The target is an antitoxin Xre/MbcA/ParS-like toxin-binding domain-containing protein from Paraburkholderia.

Target sequence: MESDRDESRRVSINFRDELLAKDWPDAKRVAESAGIQPGSNPDQYLGHLRSSGAMLGVWSAPERAYRYPDFQFNSYGALRTEVSDLLKLLPSDEEDRGGWRRVFWLYSPHALLNGETPAHVFVIEPQRVLDAARREFGEPNECW

Starting nanobody, numbered sequentially along the chain: EVQLVESGGGLVQAGGSLRLSCVASGIISSKNVMAWYRQPPGNERDWVATITEDDTFYADSVKGRFTVSRDNAKNTLYLQMNSLEPEDTATYYCWDMNTGIWGQGTLVTVSS

Folding the sequences together gives this model.
């Protein structure tokens, strides 16, 4: 019992560290890629976007900063419109532990996506990811 | 292809008001994250206001005086500017985060 919980916690920590090693952009790089002047505090500006459900960030404790998973941006750095739709379907920020619950779902293989990750599929076929999220987190279709 | 065209700039006395418009040539979803920026003469472009589907946000220097809004039926973003000060003199730009497109800008000059 206790060793199973310890092992599950270690797997989650290893996965988090693996994902942070992907070097997703920080607030400054997101702002620069989108053409936003860095004269304002980019952490504050992007914090507004996180709180409004328009963008997903994850908290990097070692860096004491947010990182922004790259699935959200096209090759020109523009924010994908479907991100806000997806975030409305996923568990809320209060349950998300700094964005990590959502990111773990996004970067884990998923049976409804033929074993591909939602983040990979979202770049090409975002509607398939939205449909999978609806089926997993949406209204129960149980009768009585 | 989306193009953004600002209008409504001009010369106004301090304490006055102006409303800027930004008309999109293509369809803009209510889900687009859009913003106003301004570039004072000889300075860098500064963030002014942002509108998302559900919220609006403002730089501290304009909070309470400026209001961003949009009319999705007209594909138009607005910036209502009240209690204008000479420090508000700038070229104002409309921006769409979901397309990466900037407008050409409209000049606002506030005289004392």
């Amino acid at each position: 019992m206790e060793s199973d919980r310890d092992e599950s916690r270690r797997v989650s920590i290893n996965f988090r560290d693996e994902l942070l090693a992907k070097d997703w952009p920080d607030a400054k790089r997101v702002a620069e890629s989108a053409g936003i002047q860095p004269g304002s505090n980019p952490d504050q500006y992007l914090g507004h976007l996180r709180s409004s459900g328009a963008m997903l960030g994850v908290w990097s404790a070692p860096e004491r900063a947010y990182r922004y998973p790259d699935f959200q941006f096209n090759s020109y750095g523009a924010l994908r419109t479907e991100v806000s739709d997806l975030l409305k379907l996923l568990p809320s920020d209060e349950e998300d532990r700094g964005g990590w619950r959502r990111v773990f779902w996004l970067y884990s293989p998923h049976a409804l996506l033929n074993g591909e990750t939602p983040a990979h599929v979202f770049v090409i076929e975002p509607q398939r990811v939205l449909d999978a999220a609806r089926r997993e987190f949406g209204e129960p279709n149980e009768c009585w | 292809e989306v193009q953004l065209v600002e209008s409504g700039g001009g010369l106004v006395q301090a304490g006055g008001s102006l409303r800027l418009s930004c008309v999109a040539s293509g369809i803009i979803s209510s889900k687009n994250v859009m913003a106003w920026y301004r570039q004072p003469p000889g300075n860098e472009r500064d963030w002014v206001a942002t509108i998302t589907e559900d919220d609006t946000f403002y730089a501290d220097s304009v909070k309470g005086r400026f209001t961003v809004s949009r009319d999705n039926a007209k594909n138009t973003l607005y910036l209502q500017m009240n209690s204008l000060e000479p420090e508000d003199t700038a070229t104002y730009y409309c921006w769409d985060m979901n397309t990466g497109i900037w407008g050409q800008g409209t000049l606002v000059t506030v005289s004392s």

Every structure and binding outcome here was computed, not measured.

The first trial made the replacement F57->H in the binder's CDR2, and binding was expected to fall sharply relative to the baseline, the best design so far. F57 had packed against the target's H48 and S52. The variant could not be placed reliably, but histidine's smaller, more polar ring may have been a poor substitute.

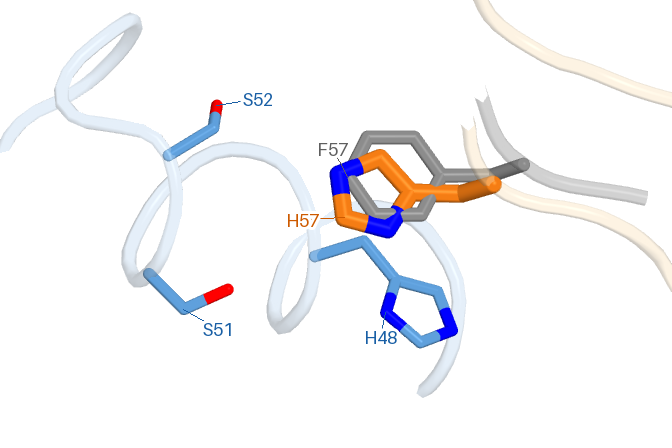
F57->H near the target's H48, S51 and S52, with the old side chain gray, the new one orange and target residues blue. Here and below, any dashes link polar atoms that lie close in one sampled model; the discussion ignores those that don't recur across predictions.

With D54->Y and F57->L together in CDR2, predicted affinity dropped steeply. The binder's D54 had only grazed the target's S52 and K88, while leucine removed the flat ring that had rested on the target's H48 and S52. No dependable pose emerged, and neither replacement could be blamed alone.

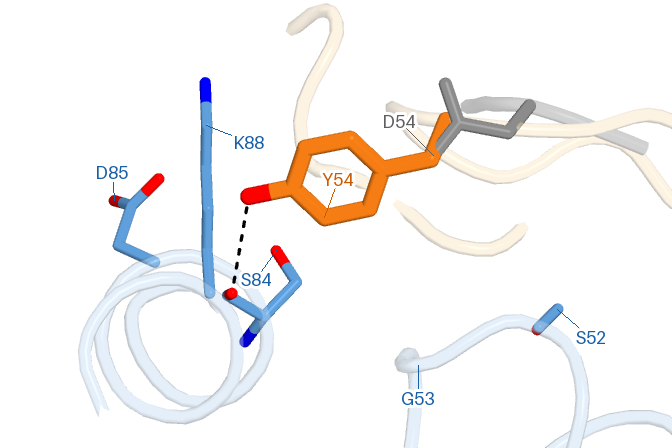
D54->Y near the target's S52, D85 and K88.

Judged against the baseline, a variant with K31->R in CDR1 and T52->E in CDR2 had a far looser predicted hold. The binder's K31 had formed a salt bridge with the target's D85, and its T52 had brushed the target's L49, S52 and A54. Both new side chains were bulkier, but with the pose uncertain, the contacts could not explain the loss.

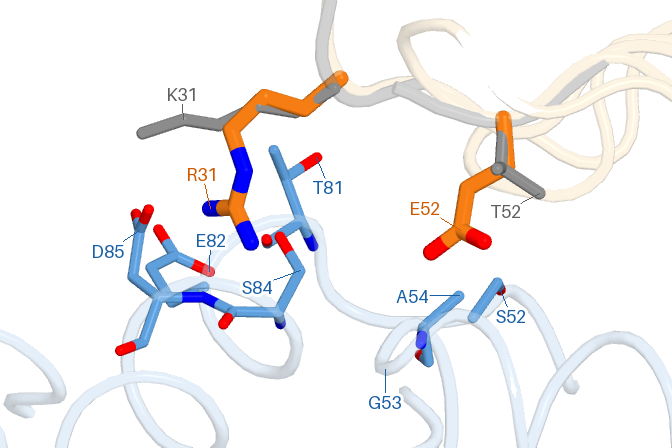
T52->E and K31->R laid onto the earlier pose, near the target's S52, A54, T81 and D85.

Once N98->E was introduced into CDR3, binding was expected to weaken greatly. The binder's N98 had hydrogen-bonded to the backbone of the target's L79. Glutamate is longer and lacks asparagine's side-chain hydrogen-bond donor, which may be why no convincing complex formed.

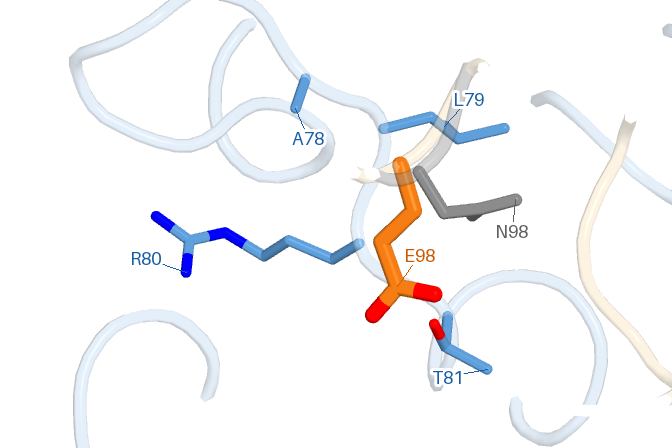
N98->E laid onto the earlier pose, near the target's L79, R80 and T81.

With K31->G, predicted affinity fell a long way, and the binder's position became unclear. Glycine could supply neither lysine's packing against the target's D85 nor its salt bridge, suggesting that this contact mattered.

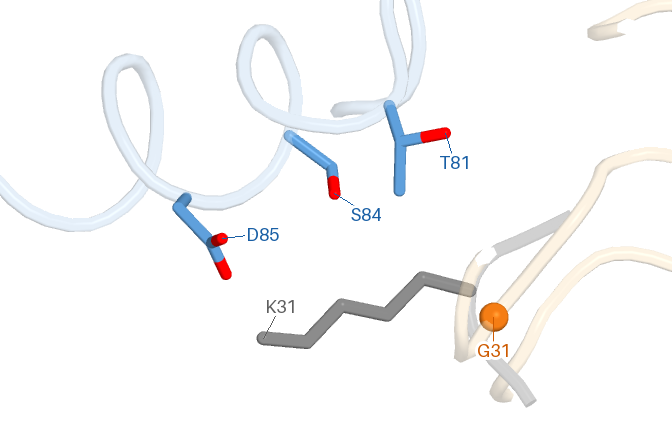
K31->G laid onto the earlier pose, near the target's T81, S84 and D85.

The variant pairing E53->R in CDR2 with M97->F in CDR3 had a firmer predicted hold than the baseline. The binder's E53 had formed a salt bridge with the target's K88. Arginine bridged to the target's D85 instead and packed against K88 despite their like charges, while the binder's D54 took over the bridge to K88.

F97 kept methionine's packing on the target's L49, M55 and L79 and its backbone hydrogen bond to L79, and added the target's A34 and A78. The binder's K31 also reached the target's T81. Better charge pairing, fuller hydrophobic packing or both could have helped. This variant became the baseline.

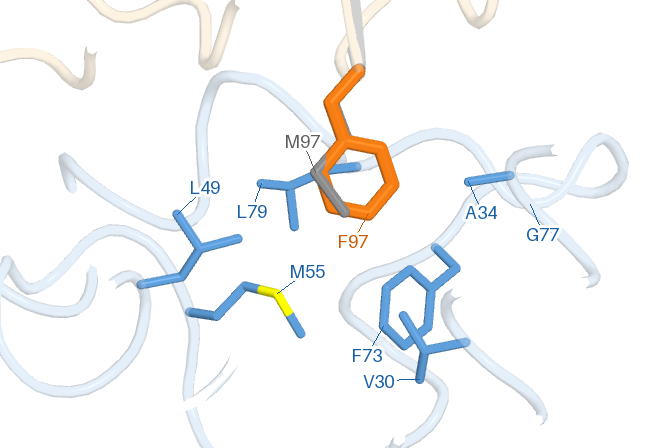
M97->F among the target's A34, L49, M55 and L79.

When F57->S and N98->G were combined, binding was expected to decline sharply, and no reliable pose was found. The pair removed both the ring against the target's H48 and S52 and the side chain at the backbone of the target's L79. Either loss could have been responsible.

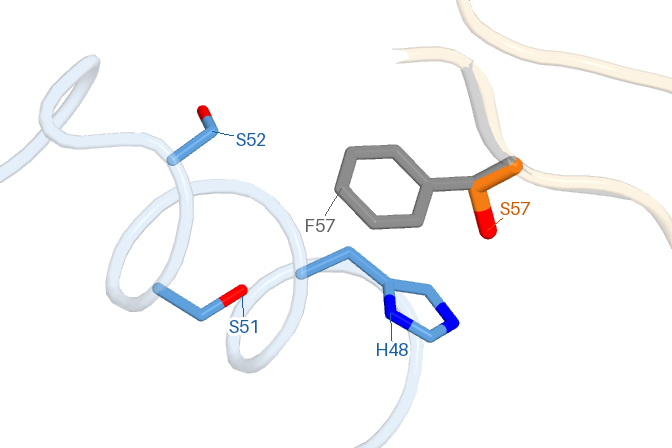
F57->S laid onto the earlier pose, near the target's H48, S51 and S52.

With F57->Y, predicted affinity was much lower. Tyrosine added just a hydroxyl to the ring beside the target's H48 and S52, yet the complex could no longer be modelled with confidence. Taken with the histidine result, this suggested that the site preferred a nonpolar ring.

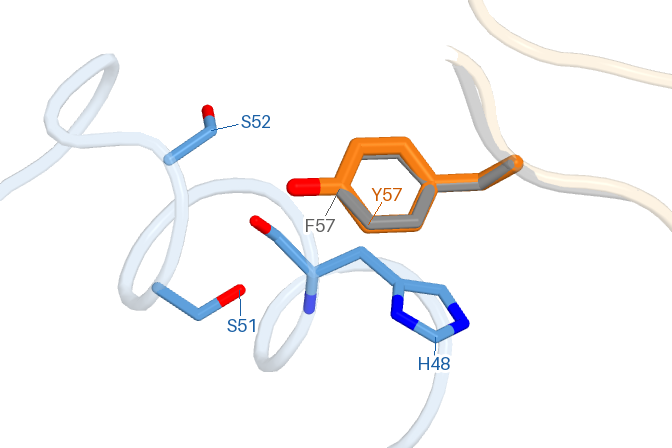
F57->Y laid onto the earlier pose, near the target's H48, S51 and S52.

Compared with the baseline, K31->R on its own left a far looser predicted grip. Lysine had packed on the target's T81 and D85 and formed a salt bridge with D85. Arginine kept the charge but gave no trustworthy pose, so side-chain shape probably mattered too.

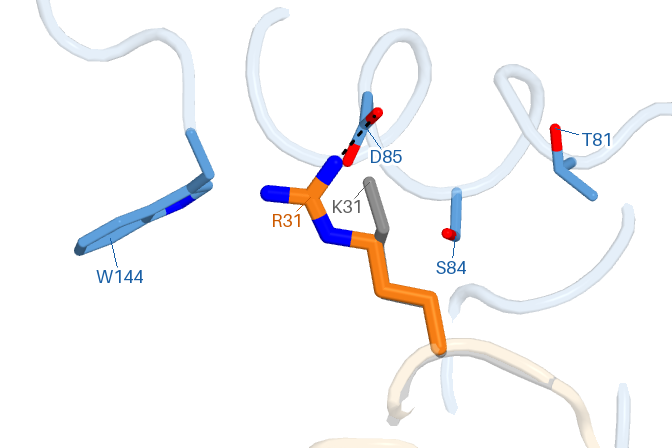
K31->R near the target's T81, S84 and D85.

After R53->L, binding was expected to drop heavily. The binder's R53 had bridged to the target's D85 and lain against K88. The variant's placement was uncertain, but leucine could not form that bridge and probably sat poorly between charged neighbors.

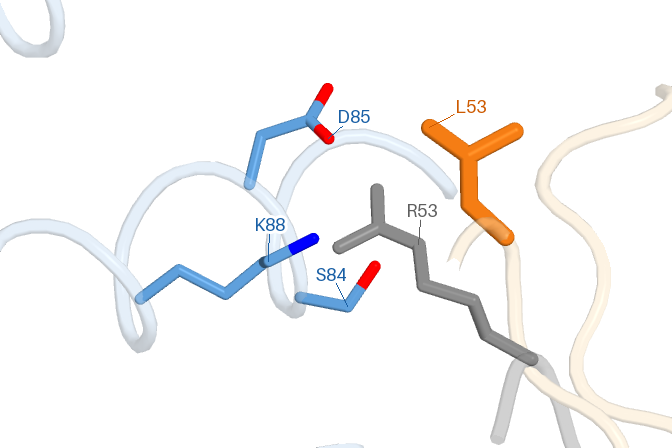
R53->L near the target's S84, D85 and K88.

With N32->Q in CDR1 and D54->T in CDR2, predicted affinity again fell steeply. The binder's N32 had hardly touched the target's T81, and glutamine found no lasting contact. Threonine gave up aspartate's salt bridge to the target's K88, only skimming it and D85.

The pose also shifted. The binder's K31 lost its bridge to the target's D85, and its Y37 moved from the target's I36 to Y45. Some new packing apparently did not make up for the lost bridges, though the two replacements' effects could not be separated.

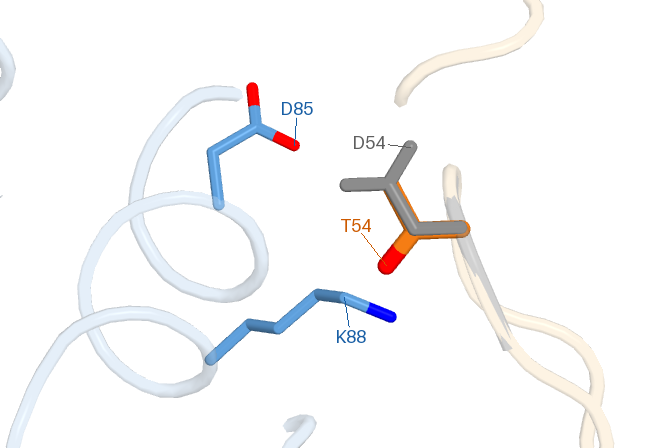
D54->T near the target's D85 and K88, with the old binder laid onto the new pose.

Measured against the baseline prediction, the T50->I variant's modelled hold was firmer. In the baseline, this CDR2 threonine made only faint contact with the target's L49. Isoleucine, also branched but larger and nonpolar, packed against the target's Y45, plausibly filling spare room beside the ring. In the framework, the binder's W47 gained packing on the target's H48, and its E44 hydrogen-bonded to the backbone of the target's G39. I50 was carried forward.

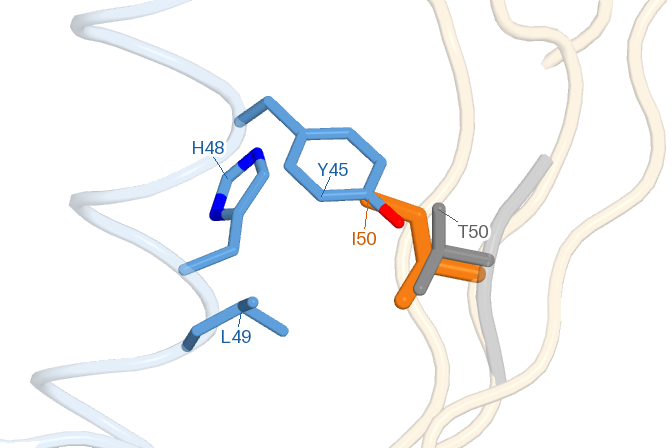
T50->I near the target's Y45, H48 and L49.

Once T52->N was made, binding was expected to decrease greatly. The binder's T52 by then hydrogen-bonded to the target's S52 and packed on it and A54. Asparagine kept the bond and added another to that serine's backbone, but lost the alanine.

Elsewhere, the binder's V33, D54 and F97 lost the target's L49, K88 and L79, respectively, although F97 gained the target's Y45 and the binder's W102 reached the target's I36. The extra hydrogen bond seemed to come at the expense of the surrounding fit.

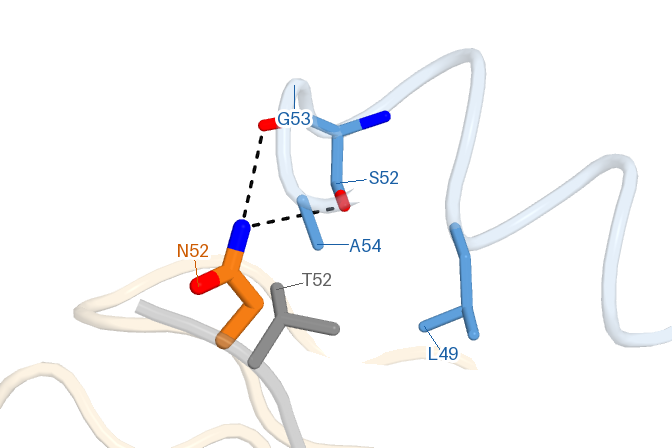
T52->N near the target's L49, S52 and A54.

With F57->V in CDR2 and G100->R in CDR3, predicted affinity went down. Valine still touched the target's H48 but no longer its S52. Where glycine had just grazed the target's A78, arginine packed on A34 and A78 and hydrogen-bonded to the backbones of the target's S33 and Y76.

The binder's F97 gained the target's I36, but its V33, Y37 and D55 lost the target's L49, I36 and S52, respectively. Losing the ring may have outweighed arginine's new contacts, but the paired change left that open.

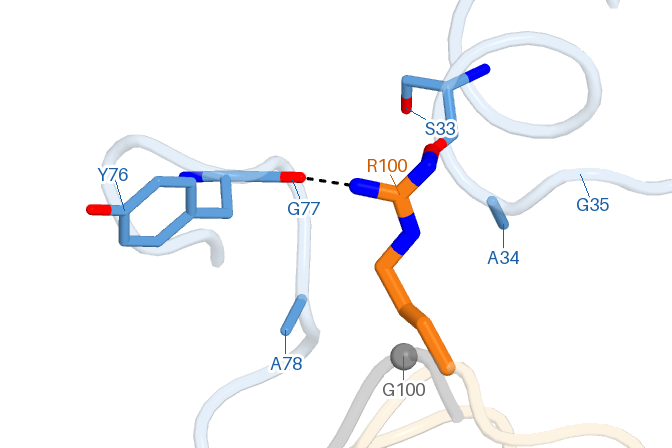
G100->R near the target's S33, A34, Y76 and A78.

Judged against the baseline, the G100->L variant had a firmer predicted grip. Leucine turned glycine's light touch on the target's A78 into packing against the target's A34, Y76, G77 and A78. Covering this patch probably more than repaid the loss of the hydrogen bond from the binder's E44 to the target's G39. The replacement was kept.

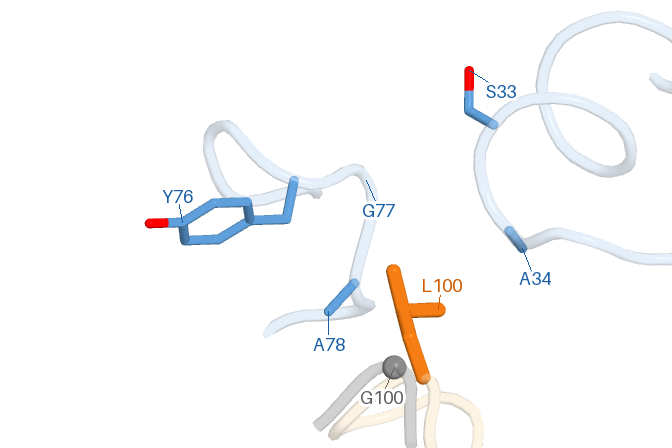
G100->L near the target's A34, Y76, G77 and A78.

The best design overall carried T50->I, E53->R, M97->F and G100->L. It had a confidently modelled interface and was predicted to bind far better than the starting nanobody.

Final sequence: EVQLVESGGGLVQAGGSLRLSCVASGIISSKNVMAWYRQPPGNERDWVAIITRDDTFYADSVKGRFTVSRDNAKNTLYLQMNSLEPEDTATYYCWDFNTLIWGQGTLVTVSS

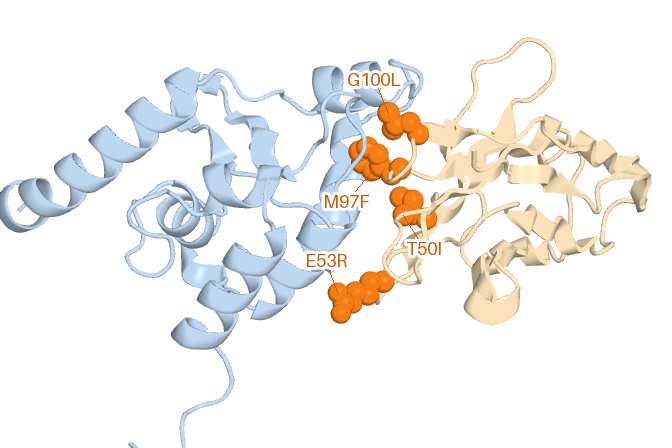
The final complex, with the target pale blue, the binder pale orange and side chains that differ from the start as orange spheres.

For this target, the predictions favored broad nonpolar packing. In CDR3, that meant F97 against the target's A34, L49, M55 and L79, and L100 over its A34 and Y76 to A78. The binder's W47 and I50 covered the target's Y45 and H48, its V33 met the target's L49 and L79, and its Y37 and W95 met the target's I36.

They also favored specific polar partners: the binder's K31 and R53 for the target's D85, its D54 for the target's K88, its N98 for the backbone of the target's L79, and its compact T52 for the target's S52.

The changes to avoid were those that broke these pairings or replaced the binder's F57, which rested on the target's H48 and S52. Even the close substitutes F57->Y, K31->R and T52->N were predicted to bind far worse. The clearest predicted gains came from placing a larger hydrophobic side chain where a small one had made little contact.